Target, a NIF system FeS cluster assembly NifU C-terminal domain-containing protein from Dictyobacter: MQLDTQQQEKAERIEELIQEVASFSDQRARSIVQELLQSTLGMYGDCLTRMLTLAGQHEECGSAIVHEFGEDDLIGPLLLLHGLHPVDTRTRVLHALEGLRPSLQAHGGYVQLVRIEQGVAYVKLLGSCNGCAASNTNYLRDVEDAVYKVAPELDDILAVPEEASTSHPVTFIPKRPPKQEKGVRPVVSGED

Starting design, a minibinder of 64 residues: MTLLEQMVEQFRDDPEAYRIAEKNRRLFDAFGPGGRRLYMLHLARADPDFQDLLIEFARRKAAA

A model of the two together, with the target as the first chain:
Amino acid sequence: MQLDTQQQEKAERIEELIQEVASFSDQRARSIVQELLQSTLGMYGDCLTRMLTLAGQHEECGSAIVHEFGEDDLIGPLLLLHGLHPVDTRTRVLHALEGLRPSLQAHGGYVQLVRIEQGVAYVKLLGSCNGCAASNTNYLRDVEDAVYKVAPELDDILAVPEEASTSHPVTFIPKRPPKQEKGVRPVVSGED
Amino acid sequence: MTLLEQMVEQFRDDPEAYRIAEKNRRLFDAFGPGGRRLYMLHLARADPDFQDLLIEFARRKAAA
Repeated sequence: MQLDTQQQEKAERIEELIQEVASFSDQRARSIVQELLQSTLGMYGDCLTRMLTLAGQHEECGSAIVHEFGEDDLIGPLLLLHGLHPVDTRTRVLHALEGLRPSLQAHGGYVQLVRIEQGVAYVKLLGSCNGCAASNTNYLRDVEDAVYKVAPELDDILAVPEEASTSHPVTFIPKRPPKQEKGVRPVVSGED
Repeated sequence: MTLLEQMVEQFRDDPEAYRIAEKNRRLFDAFGPGGRRLYMLHLARADPDFQDLLIEFARRKAAA
């Protein structure tokens, strides 16, 4: 099927146009283009919000339909870009880490999500061979790949330092919930 | 190399610029072919930090 080639050509054309606008010496012209894009995308975002609200009002199928939108390879990314994804970032990250856990445990590794704050996911990496800094780097990369696949809007993923402060810490998190932890707005970052 | 890959390489020595460029490259790579077009339009409009970085990238290319 030749659809991938057509999609790649259109993406390359958009990249060319973006670079051309950035090279304009006329700041007013750049601002007009950006305002036009923001207004247009905002209008579509308003429409998407209304579509999700209407779909979600159906008692029998609404919740399932909205979640199917989030899983779709095209609709899911669109909703994410507008900050409308039906599954919150924390839940998507937890599911990715849970899926990765058997693979890490087979090599003596362990991962836990500590928290997500201001677009940064803090994870705790334990296990692996003693003193192997390269092993910790490999585990973090595997975690990053799995997490960014489902939550590419994160700004960063940071390992919590455990080595120097470990006195056999209990991973039990205090019962009191954080005040706010909704990070459903589009937040972008990848590291390779 | 895509635009975002070029930006990641160009800003490797500036940690904040690198973080912004790499985040956007990851998002772009996470989407399928259809979503990538939507992403590029949103990228051009929605993220003021990326806008400033794109302008700086254009300046560096012109100065080289």

The site is mostly helical. Target Leu37, Leu41, Leu78 and Leu81 form a hydrophobic patch, with His82 alongside. One flank is a helix bearing target Glu15, Ile18 and Ala22, and the other includes target Tyr148 and the loop from Pro152 to Asp155.

All structures and binding effects described here come from computation rather than experiment. Each variant makes one or two swaps in the running best, which at first is the starting design.

## Variant 1: N24M and R26D

Problem: In the binder's second helix, Asn24 has no steady partner, while Arg26 lies against target Tyr148 and hydrogen-bonds to it. What do N24M and R26D do together?

Solution: They are predicted to be very damaging, and no reliable binding pose emerges. A short, negative aspartate probably cannot stand in for arginine at target Tyr148, though N24M may share the blame.

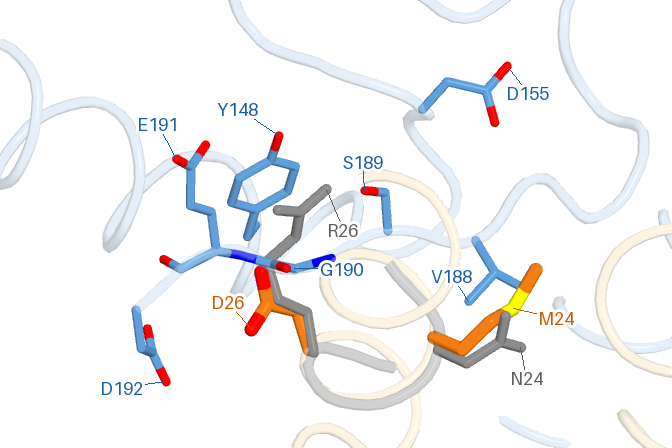
R26D and N24M are laid onto the earlier pose, with old side chains in gray, new ones in orange, and target residues including Tyr148 and Asp155 in blue. Throughout, dashed lines are the polar contacts of just the one model drawn; the text counts only contacts that most of the models share.

## Variant 2: K23F

Problem: Binder Lys23, also in the second helix, rests against target Asp155 in a salt bridge. How does K23F fare?

Solution: Predicted affinity is far lower, and the binder's placement becomes uncertain. Phenylalanine offers neither a charge nor a hydrogen-bond donor, so it likely suits this acidic spot poorly.

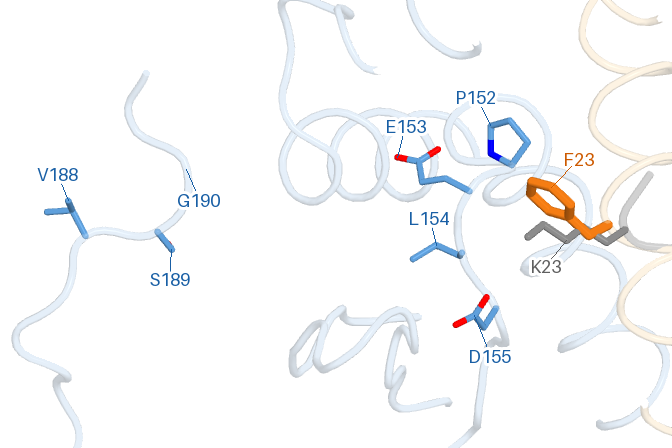
K23F is shown with the target loop from Pro152 to Asp155.

## Variant 3: R26W

Problem: R26W puts a large aromatic side chain where the binder's arginine touches and hydrogen-bonds to target Tyr148. What follows?

Solution: The swap is predicted to diminish binding sharply, leaving no dependable pose. Aromatic rings can stack, but this single swap suggests that the position relies on arginine's charge, flexible reach or hydrogen bonding.

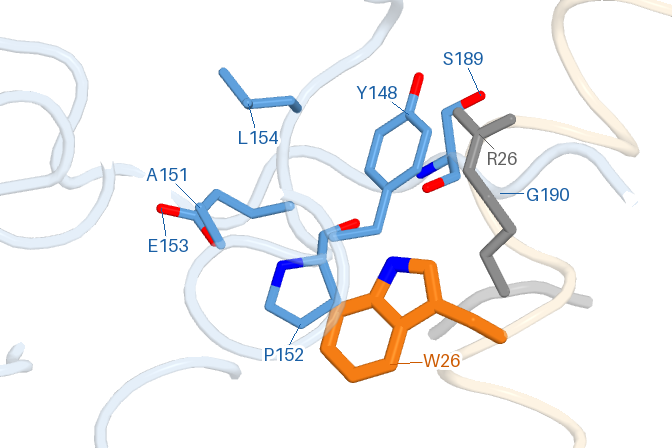
R26W is laid onto the earlier pose near target Tyr148 and Pro152.

## Variant 4: R26G and H42R

Problem: R26G removes the binder side chain that meets target Tyr148. H42R replaces a third-helix histidine that nestles among target Leu41, Leu81 and His82, hydrogen-bonding to the last. What is the combined effect?

Solution: Predicted affinity is much lower, and the complex cannot be modelled with confidence. Arginine may be too long and too charged for the leucine patch, but its effect cannot be separated from the loss of binder Arg26.

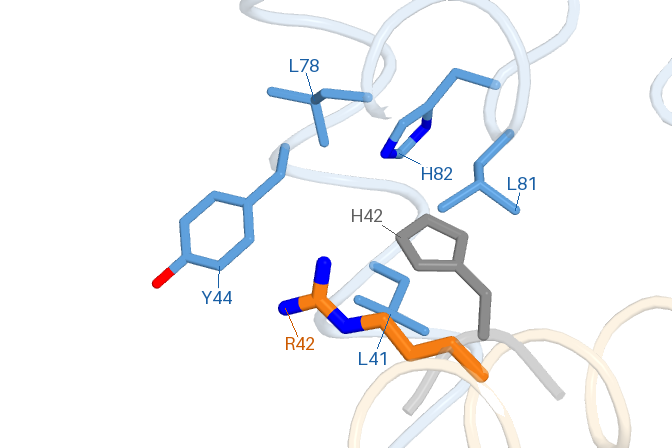
H42R is laid onto the earlier pose among target Leu41, Leu78, Leu81 and His82.

## Variant 5: R26G and I55L

Problem: R26G again removes the partner of target Tyr148, now with I55L in the binder's fourth helix, where isoleucine touches target Arg30. How does this pair compare with the running best?

Solution: It is predicted to be damaging, though less so than the previous pair. The pose is again uncertain. Isoleucine to leucine is a conservative change, which makes R26G the likelier cause, especially as glycine also tends to destabilize helices.

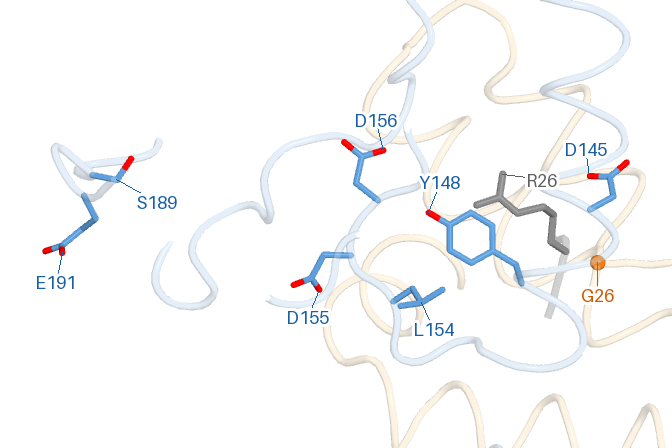
R26G is shown with target Asp145, Tyr148 and Asp155.

## Variant 6: R26E and R45Q

Problem: R26E reverses the binder charge beside target Tyr148. R45Q neutralizes a third-helix arginine lying against target Leu37, Gln38 and Leu41. What happens?

Solution: The swaps are predicted to diminish binding greatly, and no trustworthy pose results. Every replacement of binder Arg26 so far accompanies a loss, so this says little about R45Q itself. The starting design remains the running best.

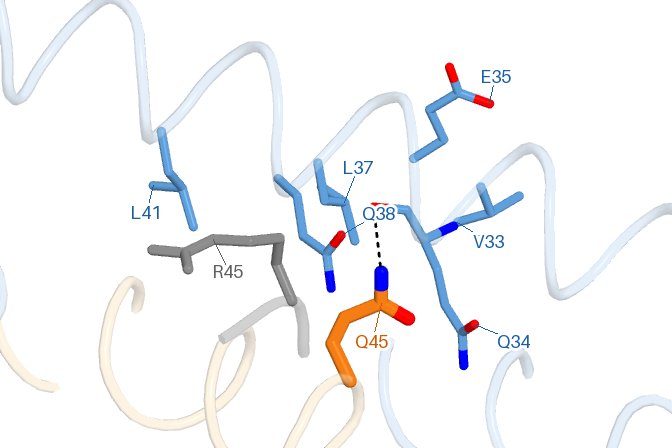
R45Q is shown with target Gln34, Leu37, Gln38 and Leu41.

## Variant 7: R45A

Problem: R45A alone trims the binder arginine facing target Leu37, Gln38 and Leu41 to a methyl group. How does binding respond?

Solution: The swap is predicted to boost binding greatly, and this variant becomes the running best. Binder Ala45 touches target Leu37 and Gln38, and its backbone hydrogen-bonds to the latter. The pose shifts: binder Arg26 gives up packing against target Tyr148 and gains a salt bridge to Glu144, while binder Lys23 trades its salt bridge with target Asp155 for a hydrogen bond to that residue's backbone. Removing a bulky charge from beside the leucines probably lets the helix settle better.

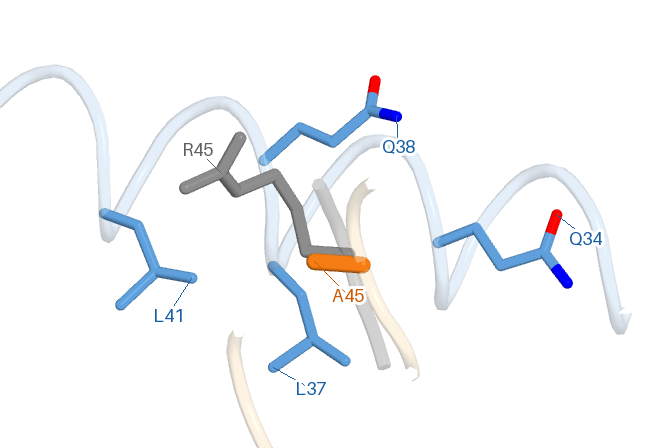
R45A is shown with target Gln34, Leu37, Gln38 and Leu41.

## Variant 8: M40R

Problem: Met40, in the binder's third helix, lies against target Glu15 and Ile18. What comes of placing a positive charge there with M40R?

Solution: Predicted affinity is lower. The arginine forms a salt bridge with target Glu15, but contact with Ile18 is lost and the pose shifts. A new charge pair may not repay the loss of hydrophobic packing, since both charges must shed water to meet.

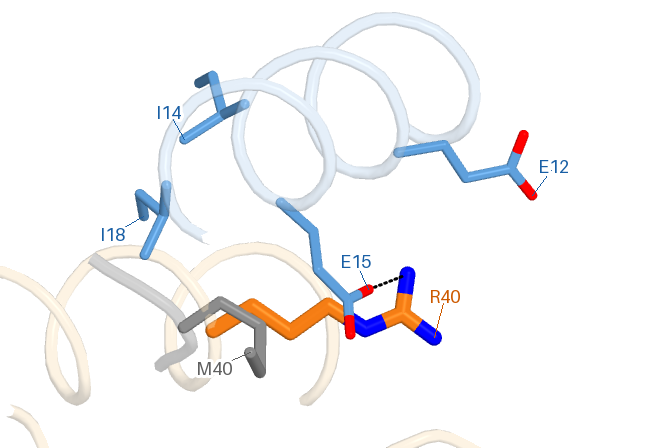
M40R is shown with target Ile14, Glu15 and Ile18.

## Variant 9: A45L and A46T

Problem: Binder Ala45 sits against target Leu37 and Gln38, while its neighbor Ala46 only grazes that glutamine. What happens when A45L and A46T enlarge both?

Solution: The pair is predicted to be severely damaging, with no reliable pose. Crowding at binder position 45 would fit the advantage of alanine over arginine, although threonine, a branched residue less suited to helices, may contribute.

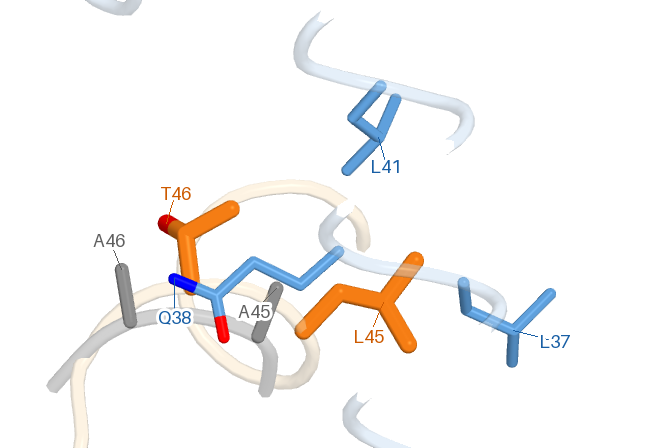
A45L and A46T are shown with target Leu37, Gln38 and Leu41.

## Variant 10: T2D and F28Y

Problem: Binder Thr2, in a loop, and Phe28, in the second helix, each make only glancing contact with target Glu15. How do T2D and F28Y fare?

Solution: They are predicted to diminish binding. Binder Tyr28 hydrogen-bonds to target Glu15 and binder Asp2 stays marginal, while binder Ala45 loses its hold on target Gln38. That loss, or having an acid near a glutamate, may outweigh the new bond.

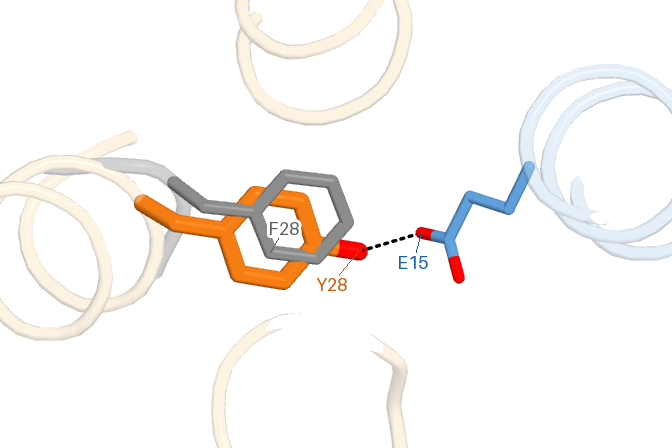
F28Y is shown with target Glu15.

## Variant 11: F31N

Problem: Phe31, in the binder's second helix, contacts target Pro77, Leu81 and Pro152. What does F31N do?

Solution: Predicted affinity is lower. Asparagine merely brushes target Pro77, and is probably too small and polar to cover this hydrophobic surface.

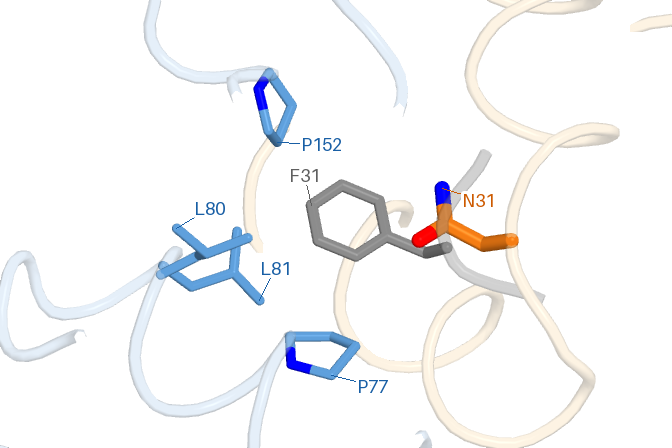
F31N is shown with target Pro77, Leu80, Leu81 and Pro152.

## Variant 12: G34Y and L54F

Problem: Gly34, in the binder's third helix, hardly reaches target Asp73 and Leu74. Leu54, in its fourth, meets target Ile18 and Ala22. What is the effect of adding rings with G34Y and L54F?

Solution: The pair is predicted to be highly damaging. Binder Tyr34 reaches target Gln7 and Leu74, and binder Phe54 adds target Gln19 to its partners. However, the pose shifts and binder Arg26 loses a salt bridge with target Asp145. The added bulk may gain local contacts at the expense of overall fit.

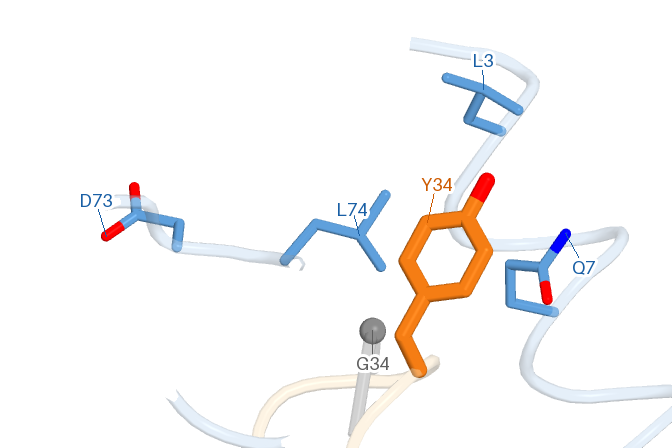
G34Y is shown with target Gln7, Asp73 and Leu74.

## Variant 13: M40D and A44N

Problem: In the binder's third helix, Met40 and Ala44 both touch target Ile18, and the methionine also meets target Glu15. What do M40D and A44N bring?

Solution: Predicted affinity is far lower, and the binder has no convincing placement. Both swaps likely face target Ile18 with polar groups, and the aspartate may also repel target Glu15.

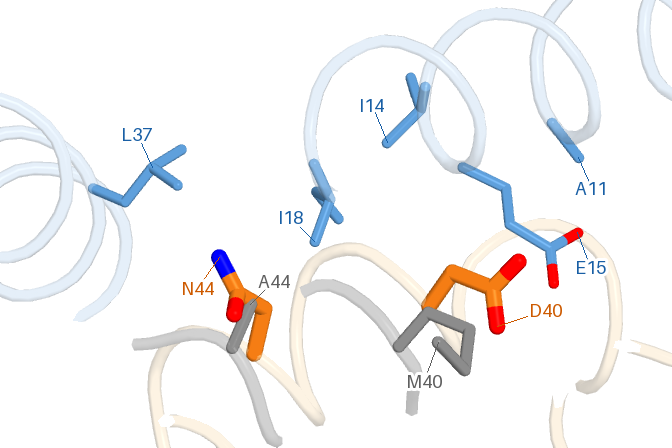
M40D and A44N are shown with target Ile14, Glu15 and Ile18.

## Variant 14: L27K and L38F

Problem: Leu27, in the binder's second helix, lies against target Tyr148 and Pro152. Leu38, in its third, touches target Leu78. How do L27K and L38F fare?

Solution: They are predicted to be advantageous, and both enter the running best. Binder Lys27 keeps the old contacts and hydrogen-bonds to the backbone of target Pro152 and Leu154. Binder Phe38 spreads across target Leu74, Leu78 and Leu81. Either could explain the gain: lysine can pack with its carbon chain while bonding with its tip, and the ring covers more hydrophobic surface.

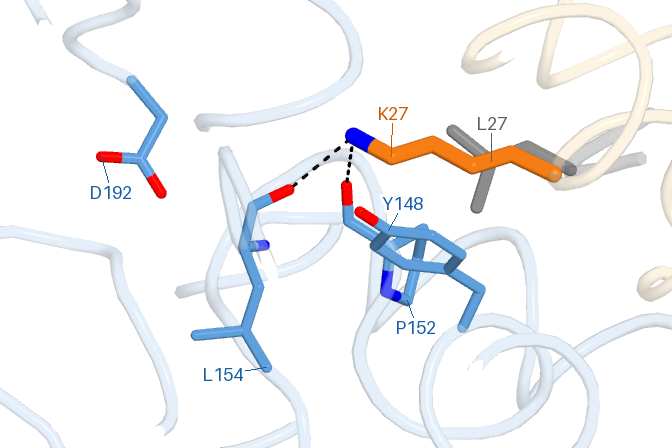
L27K is shown with target Tyr148, Pro152 and Leu154.

## Variant 15: R37G and A46N

Problem: In the binder's third helix, Arg37 rests on target Ala11, and binder Ala46 just skims target Gln38. What follows from R37G and A46N?

Solution: Predicted affinity is much higher, and both swaps are carried forward. Binder Asn46 hydrogen-bonds to target Gln38, binder Gly37 only grazes target Ala11 and Ile14, and binder Pro33 now meets target Asp4. The new bond may help, as may removing a long charged side chain from a nonpolar spot, but neither swap is tested alone.

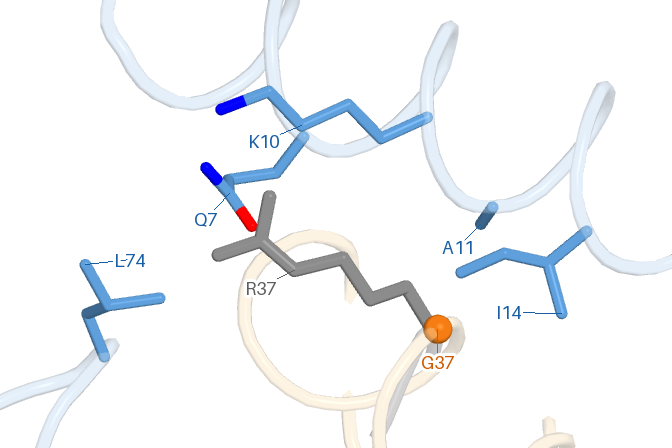
R37G is shown with target Lys10, Ala11 and Ile14.

## Variant 16: F31L and L54I

Problem: Binder Phe31 touches target Pro77, Leu81 and Pro152, and binder Leu54 touches target Ile18 and Ala22. F31L and L54I change their shapes while keeping them hydrophobic. What is the result?

Solution: The pair is predicted to boost binding and joins the running best. Binder Leu31 retains target Leu81 and Pro152, while binder Ile54 retains target Ala22. No new partner appears, so the contacts do not explain the gain.

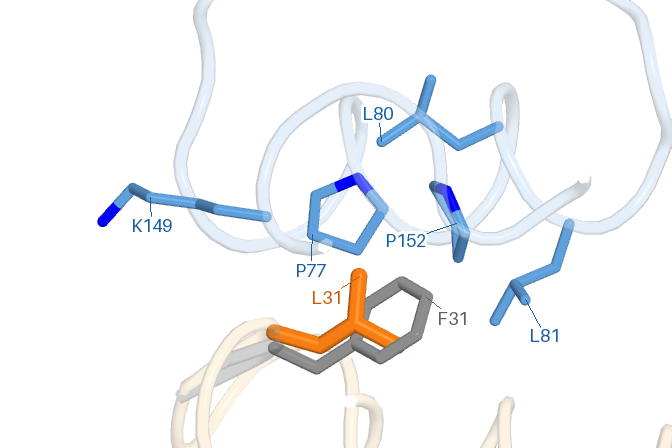
F31L is shown with target Pro77, Leu81 and Pro152.

## Variant 17: K23R and R59A

Problem: Binder Lys23 lies against target Tyr148 and hydrogen-bonds to the backbone of Asp155. Arg59, in the binder's fourth helix, sits near the like charge of target Arg30. What do K23R and R59A do?

Solution: They are predicted to be tolerated, with about the same affinity, and the running best stays as it is. Binder Arg23 preserves lysine's contacts and also rests against target Asp155, which suggests that either long basic residue can serve. Binder Ala59 has no steady partner, and removing the like charge brings no evident net benefit.

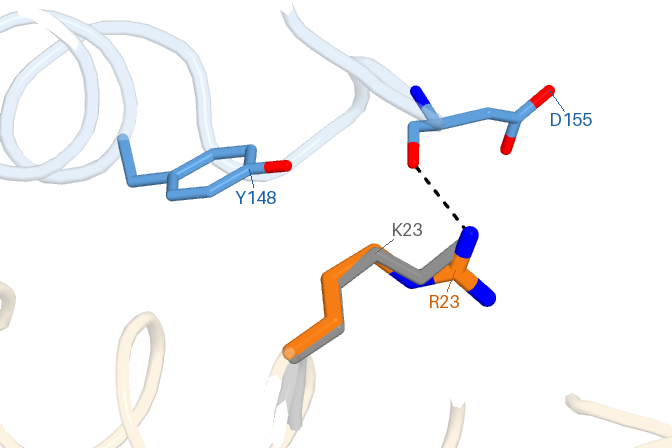
K23R is shown with target Tyr148 and Asp155.

## Variant 18: F38Y and F57N

Problem: Binder Phe38 now contacts target Leu74 and Leu78, while Phe57, in the binder's fourth helix, touches target Gln19. How do F38Y and F57N fare?

Solution: Predicted affinity is essentially unchanged, and neither swap is kept. Binder Tyr38 covers the same leucines, and binder Asn57 makes no lasting contact. Binder Lys61 gains a hydrogen bond to target Gln19, while binder Leu31 and His42 lose some contact with the leucine patch, so gains and losses may cancel.

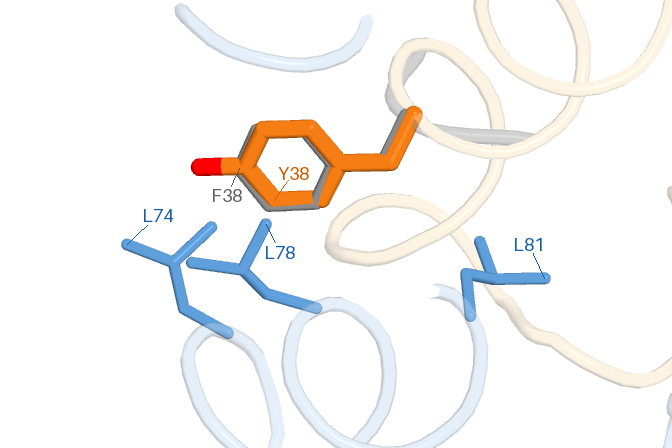
F38Y is shown with target Leu74, Leu78 and Leu81.

## What this target wants

The best design overall is variant 16, which carries L27K, F31L, R37G, L38F, R45A, A46N and L54I. Its interface is modelled with confidence, and its predicted affinity is far higher than that of the starting design.

Its sequence: MTLLEQMVEQFRDDPEAYRIAEKNRRKFDALGPGGRGFYMLHLAANDPDFQDLIIEFARRKAAA

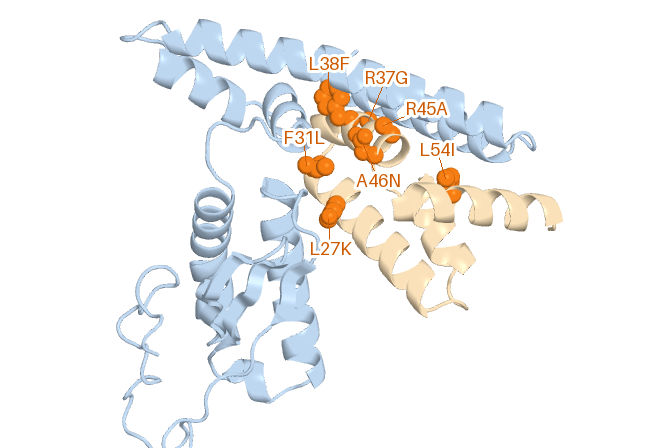
The whole final complex is shown with the target in pale blue, the binder in pale orange, and side chains that differ from the start as orange spheres.

The predictions favor long, basic side chains on the binder's second helix. Binder Arg26 pairs with target Glu144 and Asp145, while binder Lys23 and Lys27 lie against target Tyr148 and hydrogen-bond to the backbone of the nearby loop. Single swaps to aromatic residues at binder positions 23 and 26 are strongly disfavored, and no variant with an acid or glycine at 26 fares well.

Across the leucine patch, they favor a hydrophobic residue at binder position 31 and accept an aromatic ring at 38, with binder Tyr39, Leu41 and His42 completing the cover. Facing target Ile18 and Ala22, they favor nonpolar side chains such as binder Met40, Ala44 and Ile54.

The clearest single predicted gain comes from a small residue, alanine, at binder position 45. Glycine at 37 and a hydrogen-bonding asparagine at 46 are favored as a pair. The predictions argue against bulk at 45, large rings at 34 and 54 together, a small polar residue at 31, and charge at 40, even when that charge makes a salt bridge.